Fitting a minibinder to the methyltransferase UbiE

How can a small helical protein cover a greasy surface while also satisfying the polar groups scattered through it? This site on the bacterial ubiquinone/menaquinone biosynthesis C-methyltransferase UbiE mixes aromatic and aliphatic side chains with amides, charges and loop backbone. Every structure and binding outcome here is computed, not measured.

Target: MFARPGEIISFLKEKKYLTQNMNGADFGCGSGYFSVLLAQTVLPSGTIYAIDIQDEVLKEASEFANNLGIKNIRFLKQNLETTTGLAISPLDFVFISQVLYQSKEPEKILKNAYQVLKTNGFLIIFEPQKNNFLFQNQEVYPQEKIEEICSQLGFKLIDHKNYPGYFLLIFQK

Starting binder, 69 residues: MDVKKIDFKKISVEDLKKLIKYLKKNKKFDEIYDLFKLYMKYIIKTAKSVESLKKASEKFEKLYDLVYE

Co-folded model of the target and the binder:
């Protein structure tokens, strides 16, 4: 799972999509790399809900956070493609990184993000582009389809940025 | 070259750059994927602070960008 960690966090902070004391979620948190960076940024009083379907990755992410002294992450095992009505709300932002491109039910994941967000909360999507040569043997979910689904759910696209092989979209509820 | 046997503690950044350029030139994208996956796991496993994590990640991003040159 490849990330552009420092550059994305810096952009989000500069634009005020990510600030101190926010509460947020990391949908499909994997190793917890983004979760620890998000958690540090929302200190002193913010909380990050790190969500993944796999016990093994949640255990690794928890150990990683503990090794770094990060204490404001709550780890949750959930299948975001099948869960209806997450018991976490209201949130200032939802972060989705490298989850949608391989999902069979991306609209359900995005609907869960909509449901947990405050009015005016941010949905932050970081996903591989079609031309990402590291994913040459995989079909990636088209950016325009993500935009269509988010619009139909009621999100407004307010910002975007391209990175080598990836795109970043910022939606507001 | 067997990317799965690399000792990321000992290998120089310059040798990693040479390896990535070689793999890219020879279109060995699966091996580049494995290299980056293993290197990211190493960074996560060995980080002692958020500051050291950020510094290691900046080095990783520069190696990743070589793939797009």
């Amino acid at each position: 799972m490849f990330a552009r960690p420092g550059e994305i966090i810096s952009f989000l902070k500069e634009k005020k999509y990510l600030t101190q004391n926010m509460n947020g979620a990391d949908f499909g948190c994997g190793s917890g790399y983004f979760s620890v960076l998000l958690a540090q940024t929302v200190l002193p009083s913010g909380t990050i809900y790190a969500i993944d379907i796999q016990d093994e990755v949640l255990k690794e992410a928890s150990e990683f956070a503990n090794n770094l002294g990060i204490k404001n992450i709550r780890f949750l095992k959930q299948n975001l493609e099948t869960t209806t009505g997450l018991a976490i709300s209201p949130l200032d932002f939802v972060f989705i990184s490298q989850v949608l491109y391989q999902s069979k039910e991306p609209e359900k994941i995005l609907k869960n993000a909509y449901q947990v967000l405050k009015t005016n909360g941010f949905l932050i999507i970081f996903e591989p582009q079609k031309n990402n040569f590291l994913f040459q043997n995989q079909e990636v979910y088209p950016q325009e389809k993500i935009e269509e689904i988010c619009s139909q759910l009621g999100f407004k696209l307010i910002d975007h940025k391209n990175y080598p092989g990836y795109f970043l979209l910022i939606f507001q509820k | 070259m067997d990317v799965k046997k690399i000792d990321f503690k000992k290998i120089s950044v310059e040798d990693l750059k040479k390896l990535i350029k070689y793999l890219k030139k020879n279109k060995k994208f699966d091996e580049i994927y494995d290299l980056f996956k293993l290197y990211m796991k190493y960074i996560i496993k060995t980080a002692k602070s958020v500051e050291s994590l950020k510094k290691a990640s900046e080095k990783f991003e520069k190696l990743y960008d070589l793939v797009y040159e």

Each mutant is compared with the template, the best design so far. Swaps are always in the binder.

The first mutant carries Y33L and K54S. Binder Y33 rests on target F2, while K54 lies against target L37 and hydrogen-bonds to Q40. Would it bind better or worse than the template?

Result: Neither; predicted binding is about the same, and the template stays. L33 meets target M1 and L134, and S54 has no steady partner. The bond to Q40 seems dispensable, unless the leucine compensates.

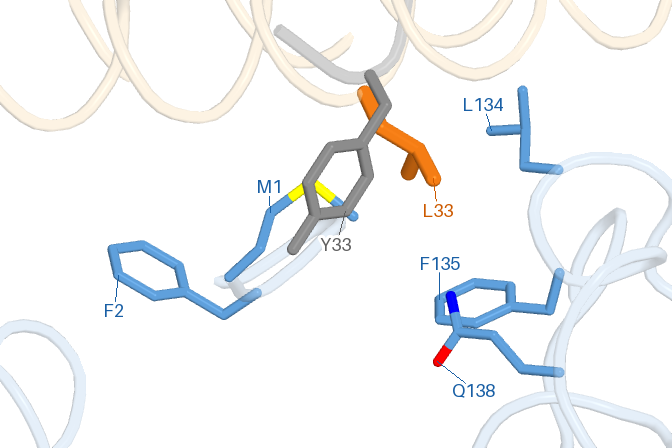
Y33L near target M1, F2 and L134, with the old side chain gray, the new one orange and target residues blue. Each close-up shows one of several predicted models, with close polar atoms joined by dashes; the text follows the consensus of the predictions, so the two can differ.

Y33F, A47H and K54V revisit those positions and add loop residue A47, which grazes target F64 and L68. Do they improve, impair or maintain binding?

Result: They are predicted to impair it greatly. The binder shifts, F33 moves from target F2 to L134, and H47 and V54 make only glancing contact. The loop may tolerate bulk poorly, but any of the swaps could be responsible.

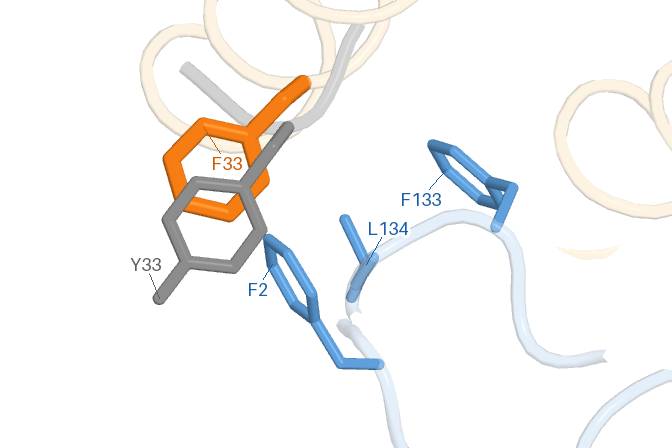
Y33F with target F2, F133 and L134.

A47L enlarges the same loop alanine, and D65E lengthens the acid that forms a salt bridge with target R4. Are they worth making?

Result: Probably not; binding is predicted to fall steeply. E65 keeps the bridge but approaches target E7, which could repel it. L47 finds little to hold, and binder V50 loses target L68, as it did alongside H47.

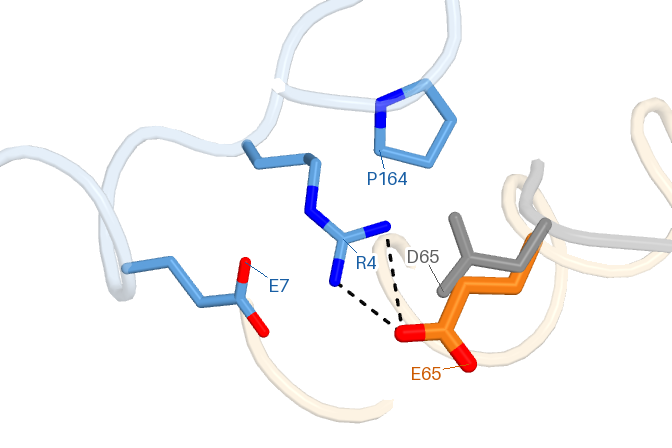
D65E with target R4, E7 and P164.

F29R, D30L and V67A face a target loop, where F29 covers F133 and Q136, D30 brushes N137, and V67 sits on F133. Do they disrupt association?

Result: No, modelled association is about unchanged. R29 still lies on target F133 and hydrogen-bonds to the L134 backbone, perhaps offsetting the weaker contact of A67. L30 has no lasting partner.

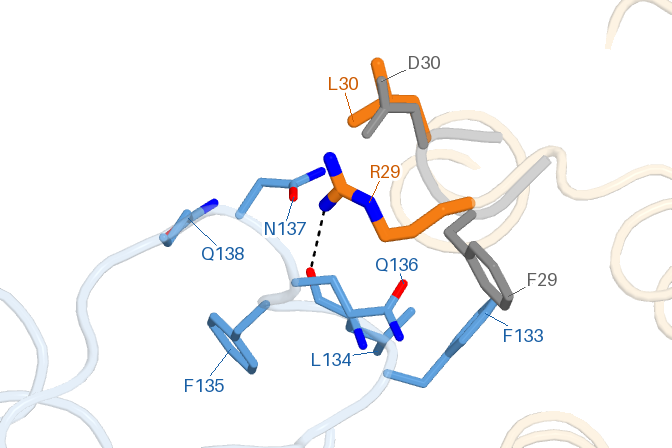
F29R and D30L beside the target stretch from F133 to Q138.

M40F replaces a methionine lying on target Y33, and K48H a loop lysine that skims target N67 and L68. What do they do to affinity?

Result: Nothing meaningful; predicted affinity holds steady. F40 reaches target F2 as well as Y33, while H48 stays peripheral. A ring apparently fits at position 40 without obvious benefit.

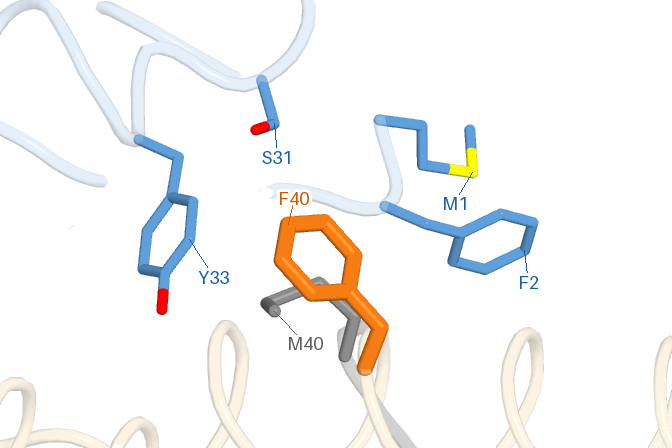
M40F with target M1, F2, S31 and Y33.

F29L removes the ring from target F133 and Q136, and D65N removes the charge paired with target R4. Would this mutant bind better or worse?

Result: About the same, by prediction. L29 keeps only Q136 and the salt bridge disappears, but binder I32 and Y64 now reach target F133. Neither the ring nor the bridge looks essential.

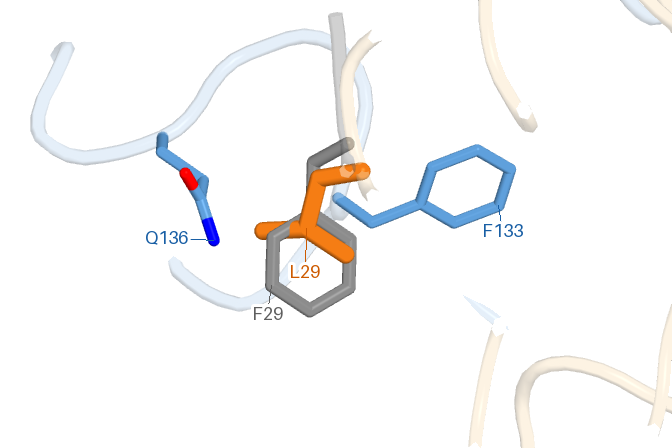
F29L with target F133 and Q136.

Y33K puts an amine where a ring touches target F2, and I44V shortens a side chain resting on target Y33 and F64. Is binding improved, impaired or maintained?

Result: Likely improved, the prediction says, and this mutant becomes the template. K33 lies along target L134 and hydrogen-bonds to its backbone and to Q138, while V44 keeps target F64. Lysine plausibly suits this loop by offering a greasy stem with a polar tip, though the valine may share the credit.

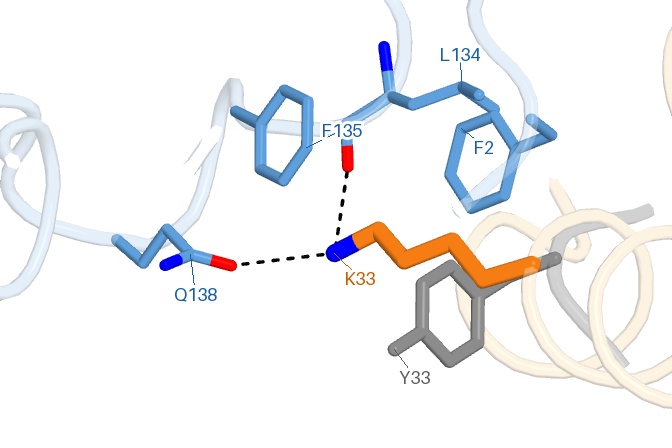
Y33K with target F2, L134, F135 and Q138.

I32F enlarges a residue touching target L134, and A47P stiffens the loop near target F64 and L68. Are these swaps worthwhile?

Result: Probably not; a large loss of binding is predicted. F32 spans target F133 and L134, but binder K33 loses its bond to Q138, and binder Y64 loses L134 and its bond to Y166. The ring may displace its neighbours, or proline may distort the loop.

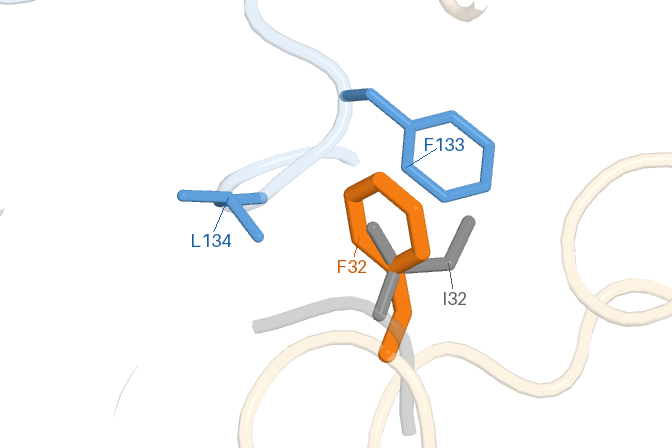
I32F with target F133 and L134.

K33Y restores tyrosine in place of the lysine bonded to target L134 and Q138, while V44F puts a ring where valine meets target F64. Is association disrupted?

Result: Yes, it is predicted to weaken. Binder Y33 touches target F2 and L134 without the lysine's hydrogen bonds, and F44 spreads over target S31, Y33 and F64. The added packing seems not to repay the lost bonds, though F44 could itself be too large.

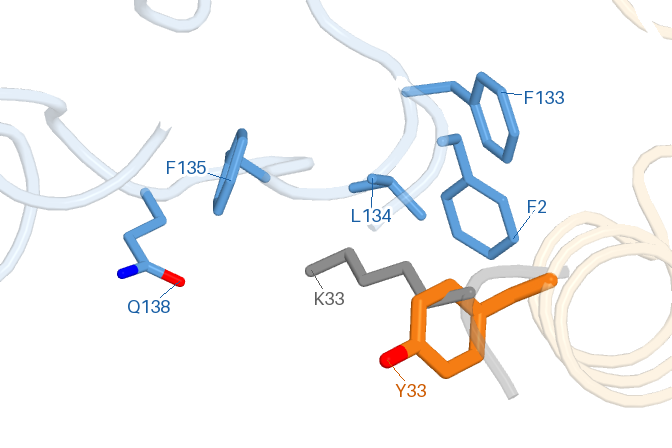
K33Y with target F2, F133, L134, F135 and Q138.

V44I, A47L and V50E cluster around the binder's loop. V44 contacts target F64, A47 skirts F64 and L68, and V50 leans on Q40. What happens to affinity?

Result: Predicted affinity drops sharply. I44 adds target S31, but L47 and E50 hardly engage. A carboxylate beside greasy target L68 may be costly, and once again a large loss accompanies replacement of A47.

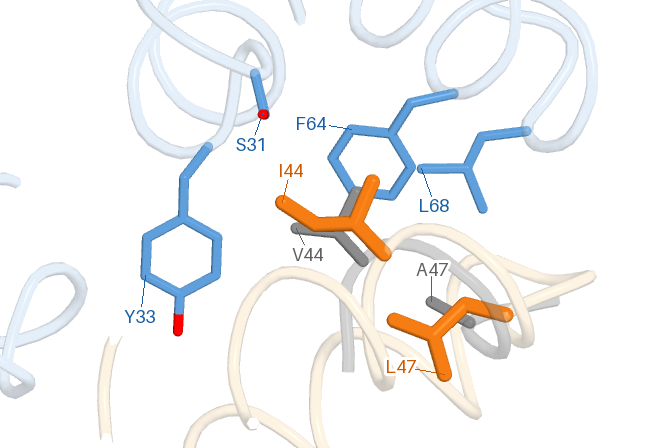
V44I and A47L with target S31, Y33, F64 and L68.

K54R alters the lysine bonded to target Q40. Y68F takes the hydroxyl from a tyrosine that hydrogen-bonds to target N132 and covers F133, P164 and G165. Would binding be better or worse?

Result: Worse than the template, in the model. R54 preserves the bond to Q40, whereas F68 cannot make the one to N132. That points to the hydroxyl, although binder K33 also loses its bond to target Q138.

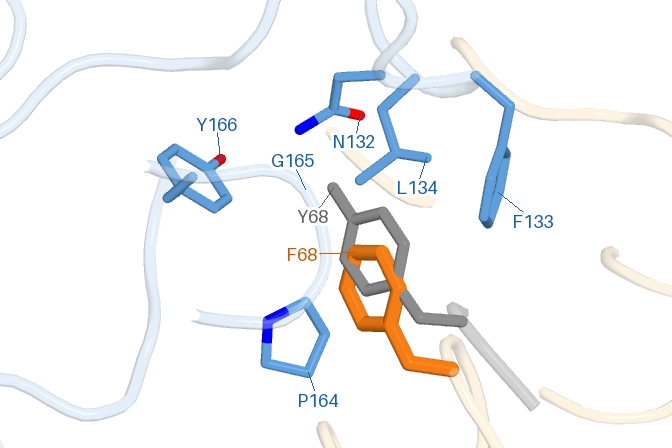
Y68F with target N132, F133, L134, P164, G165 and Y166.

M40L, L53I and V67Y reshape hydrophobic contacts: M40 with target Y33, L53 with target Y33 and F64, and V67 with target F133 and L134. Do they improve, impair or maintain binding?

Result: Severe impairment is expected. L40 and I53 keep their partners, Y67 holds only F133, and the hydrogen bonds from binder S57 to target Y33 and binder Y64 to target Y166 vanish. These changes do not clearly explain so large a fall.

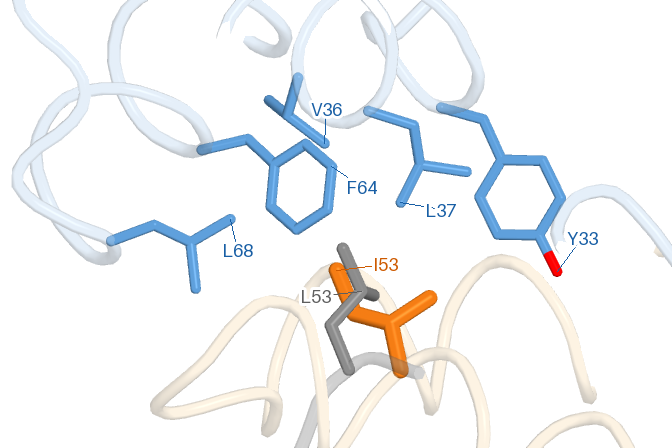
L53I with target Y33, V36, L37, F64 and L68.

Consider F36L, L53Q and F60M. In this template F36 has no stable target contact, L53 sits on target Y33 and F64, and F60 on target F2. Are the swaps worth it?

Result: Probably not; binding is predicted to fall. L36 picks up target M1, but Q53 loses target Y33 and M60 only brushes M1 and A3. A polar amide is probably a poor match for the hydrophobic patch facing position 53.

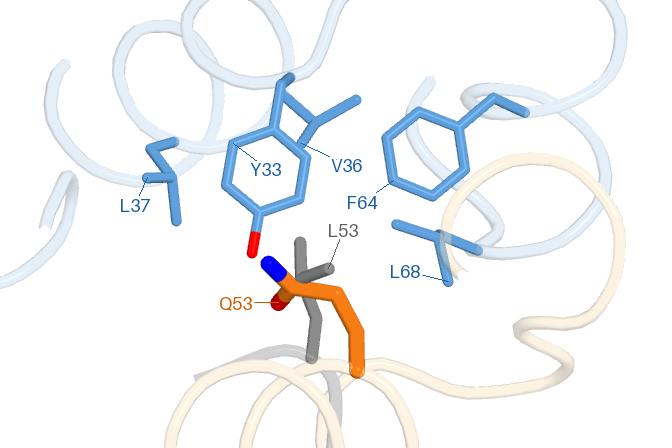
L53Q with target Y33, V36, L37, F64 and L68.

K24N shortens a first-helix lysine that reaches target F133 in this template, and V44A trims the valine on target F64. Do they disrupt association?

Result: Yes, computed association weakens. N24 falls out of contact, while A44 still touches target F64 and gains Y33. Binder K33 loses its hydrogen bonds to the target loop, so the damage may be indirect.

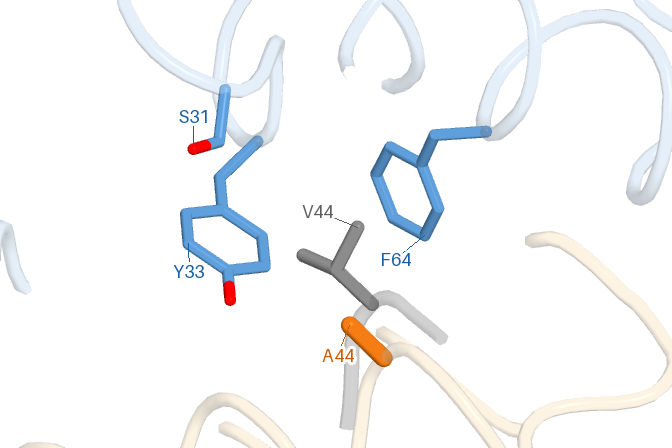
V44A with target S31, Y33 and F64.

L53F, F60L and E61D all lie on the third helix. L53 touches target Y33 and F64, and F60 touches target F2. E61 meets target R4 and P5, bonds to the G6 backbone and sits near E7. What do the swaps do to affinity?

Result: They raise predicted affinity, and this mutant becomes the template. F53 fills a patch lined by target P5, Y33, V36, L37 and F64. L60 barely reaches the target, and D61 keeps R4 while no longer sitting close to E7. Fuller hydrophobic packing and less repulsion are plausible causes, but cannot be separated.

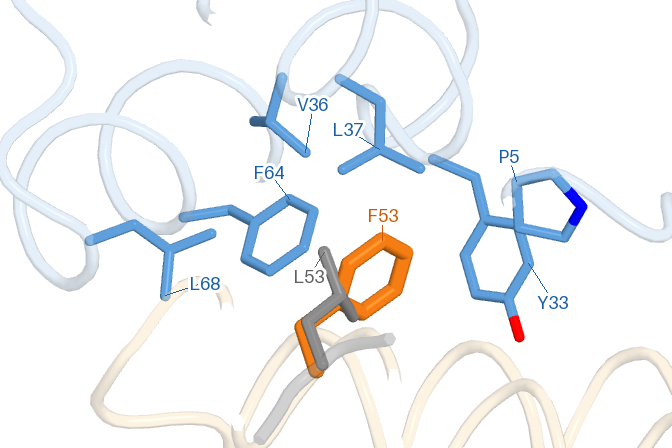
L53F with target P5, Y33, V36, L37, F64 and L68.

D61N, Y64I and Y68F alter the end of that helix. D61 rests on target R4, Y64 on target F2, L134 and Y166, and Y68 bonds to target N132. Would this mutant bind better or worse?

Result: Worse, according to the prediction. N61 stays on R4, I64 retains only F2, and F68 packs widely but lacks the hydrogen bond. The lost ring at 64 and the lost hydroxyl at 68 may both matter.

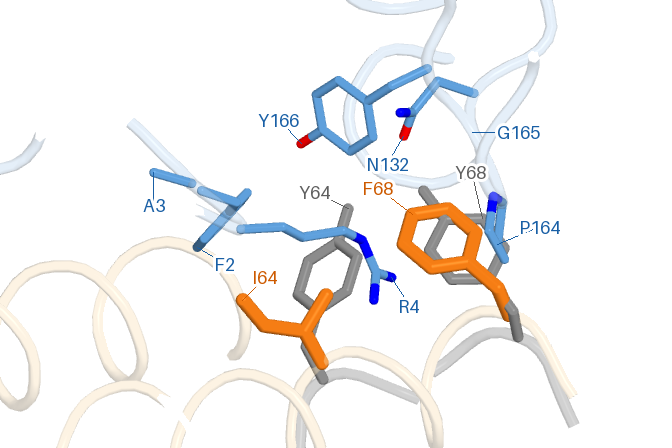
Y68F and Y64I with target F2, R4, N132, P164, G165 and Y166.

The best design overall carries Y33K, I44V, L53F, F60L and E61D. It is predicted to bind far better than the start, with a confidently modelled interface.

Final binder: MDVKKIDFKKISVEDLKKLIKYLKKNKKFDEIKDLFKLYMKYIVKTAKSVESFKKASEKLDKLYDLVYE

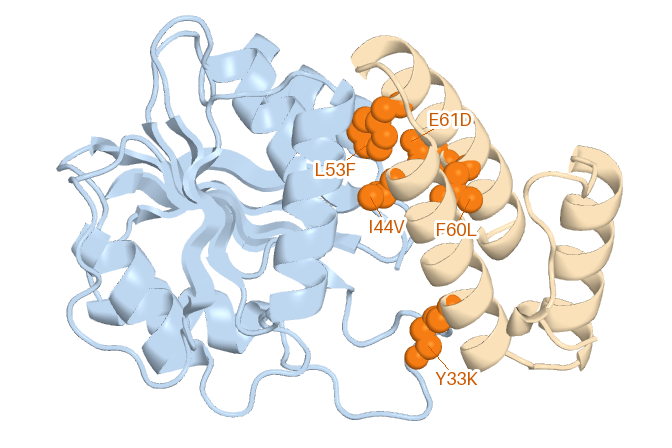
The final complex, with the target pale blue, the binder pale orange and side chains that differ from the start as orange spheres.

What does this target want? Since the swaps came in groups, preferences at single positions are inferences. The predictions favor an aromatic ring at binder position 53, in the patch around target Y33 and F64, supported by hydrophobic M40, V44 and V50. At the target loop around L134, they favor lysine at binder 33, which can both pack and donate hydrogen bonds, with I32 nearby. They also favor tyrosines at binder 64 and 68, the first spanning target F2, L134 and Y166, the second bonding to target N132. Near target R4 and E7, short aspartates at binder 61 and 65 fit, although the salt bridge appears optional. Binder positions 29 and 54 look more forgiving.

The predictions argue against polar or charged side chains at binder 50 and 53, longer acids near target E7, and changes that break the hydrogen bonds of binder K33 or Y68. Binder A47 is best left alone: it scarcely touches the target, yet every mutant replacing it is predicted to bind far worse.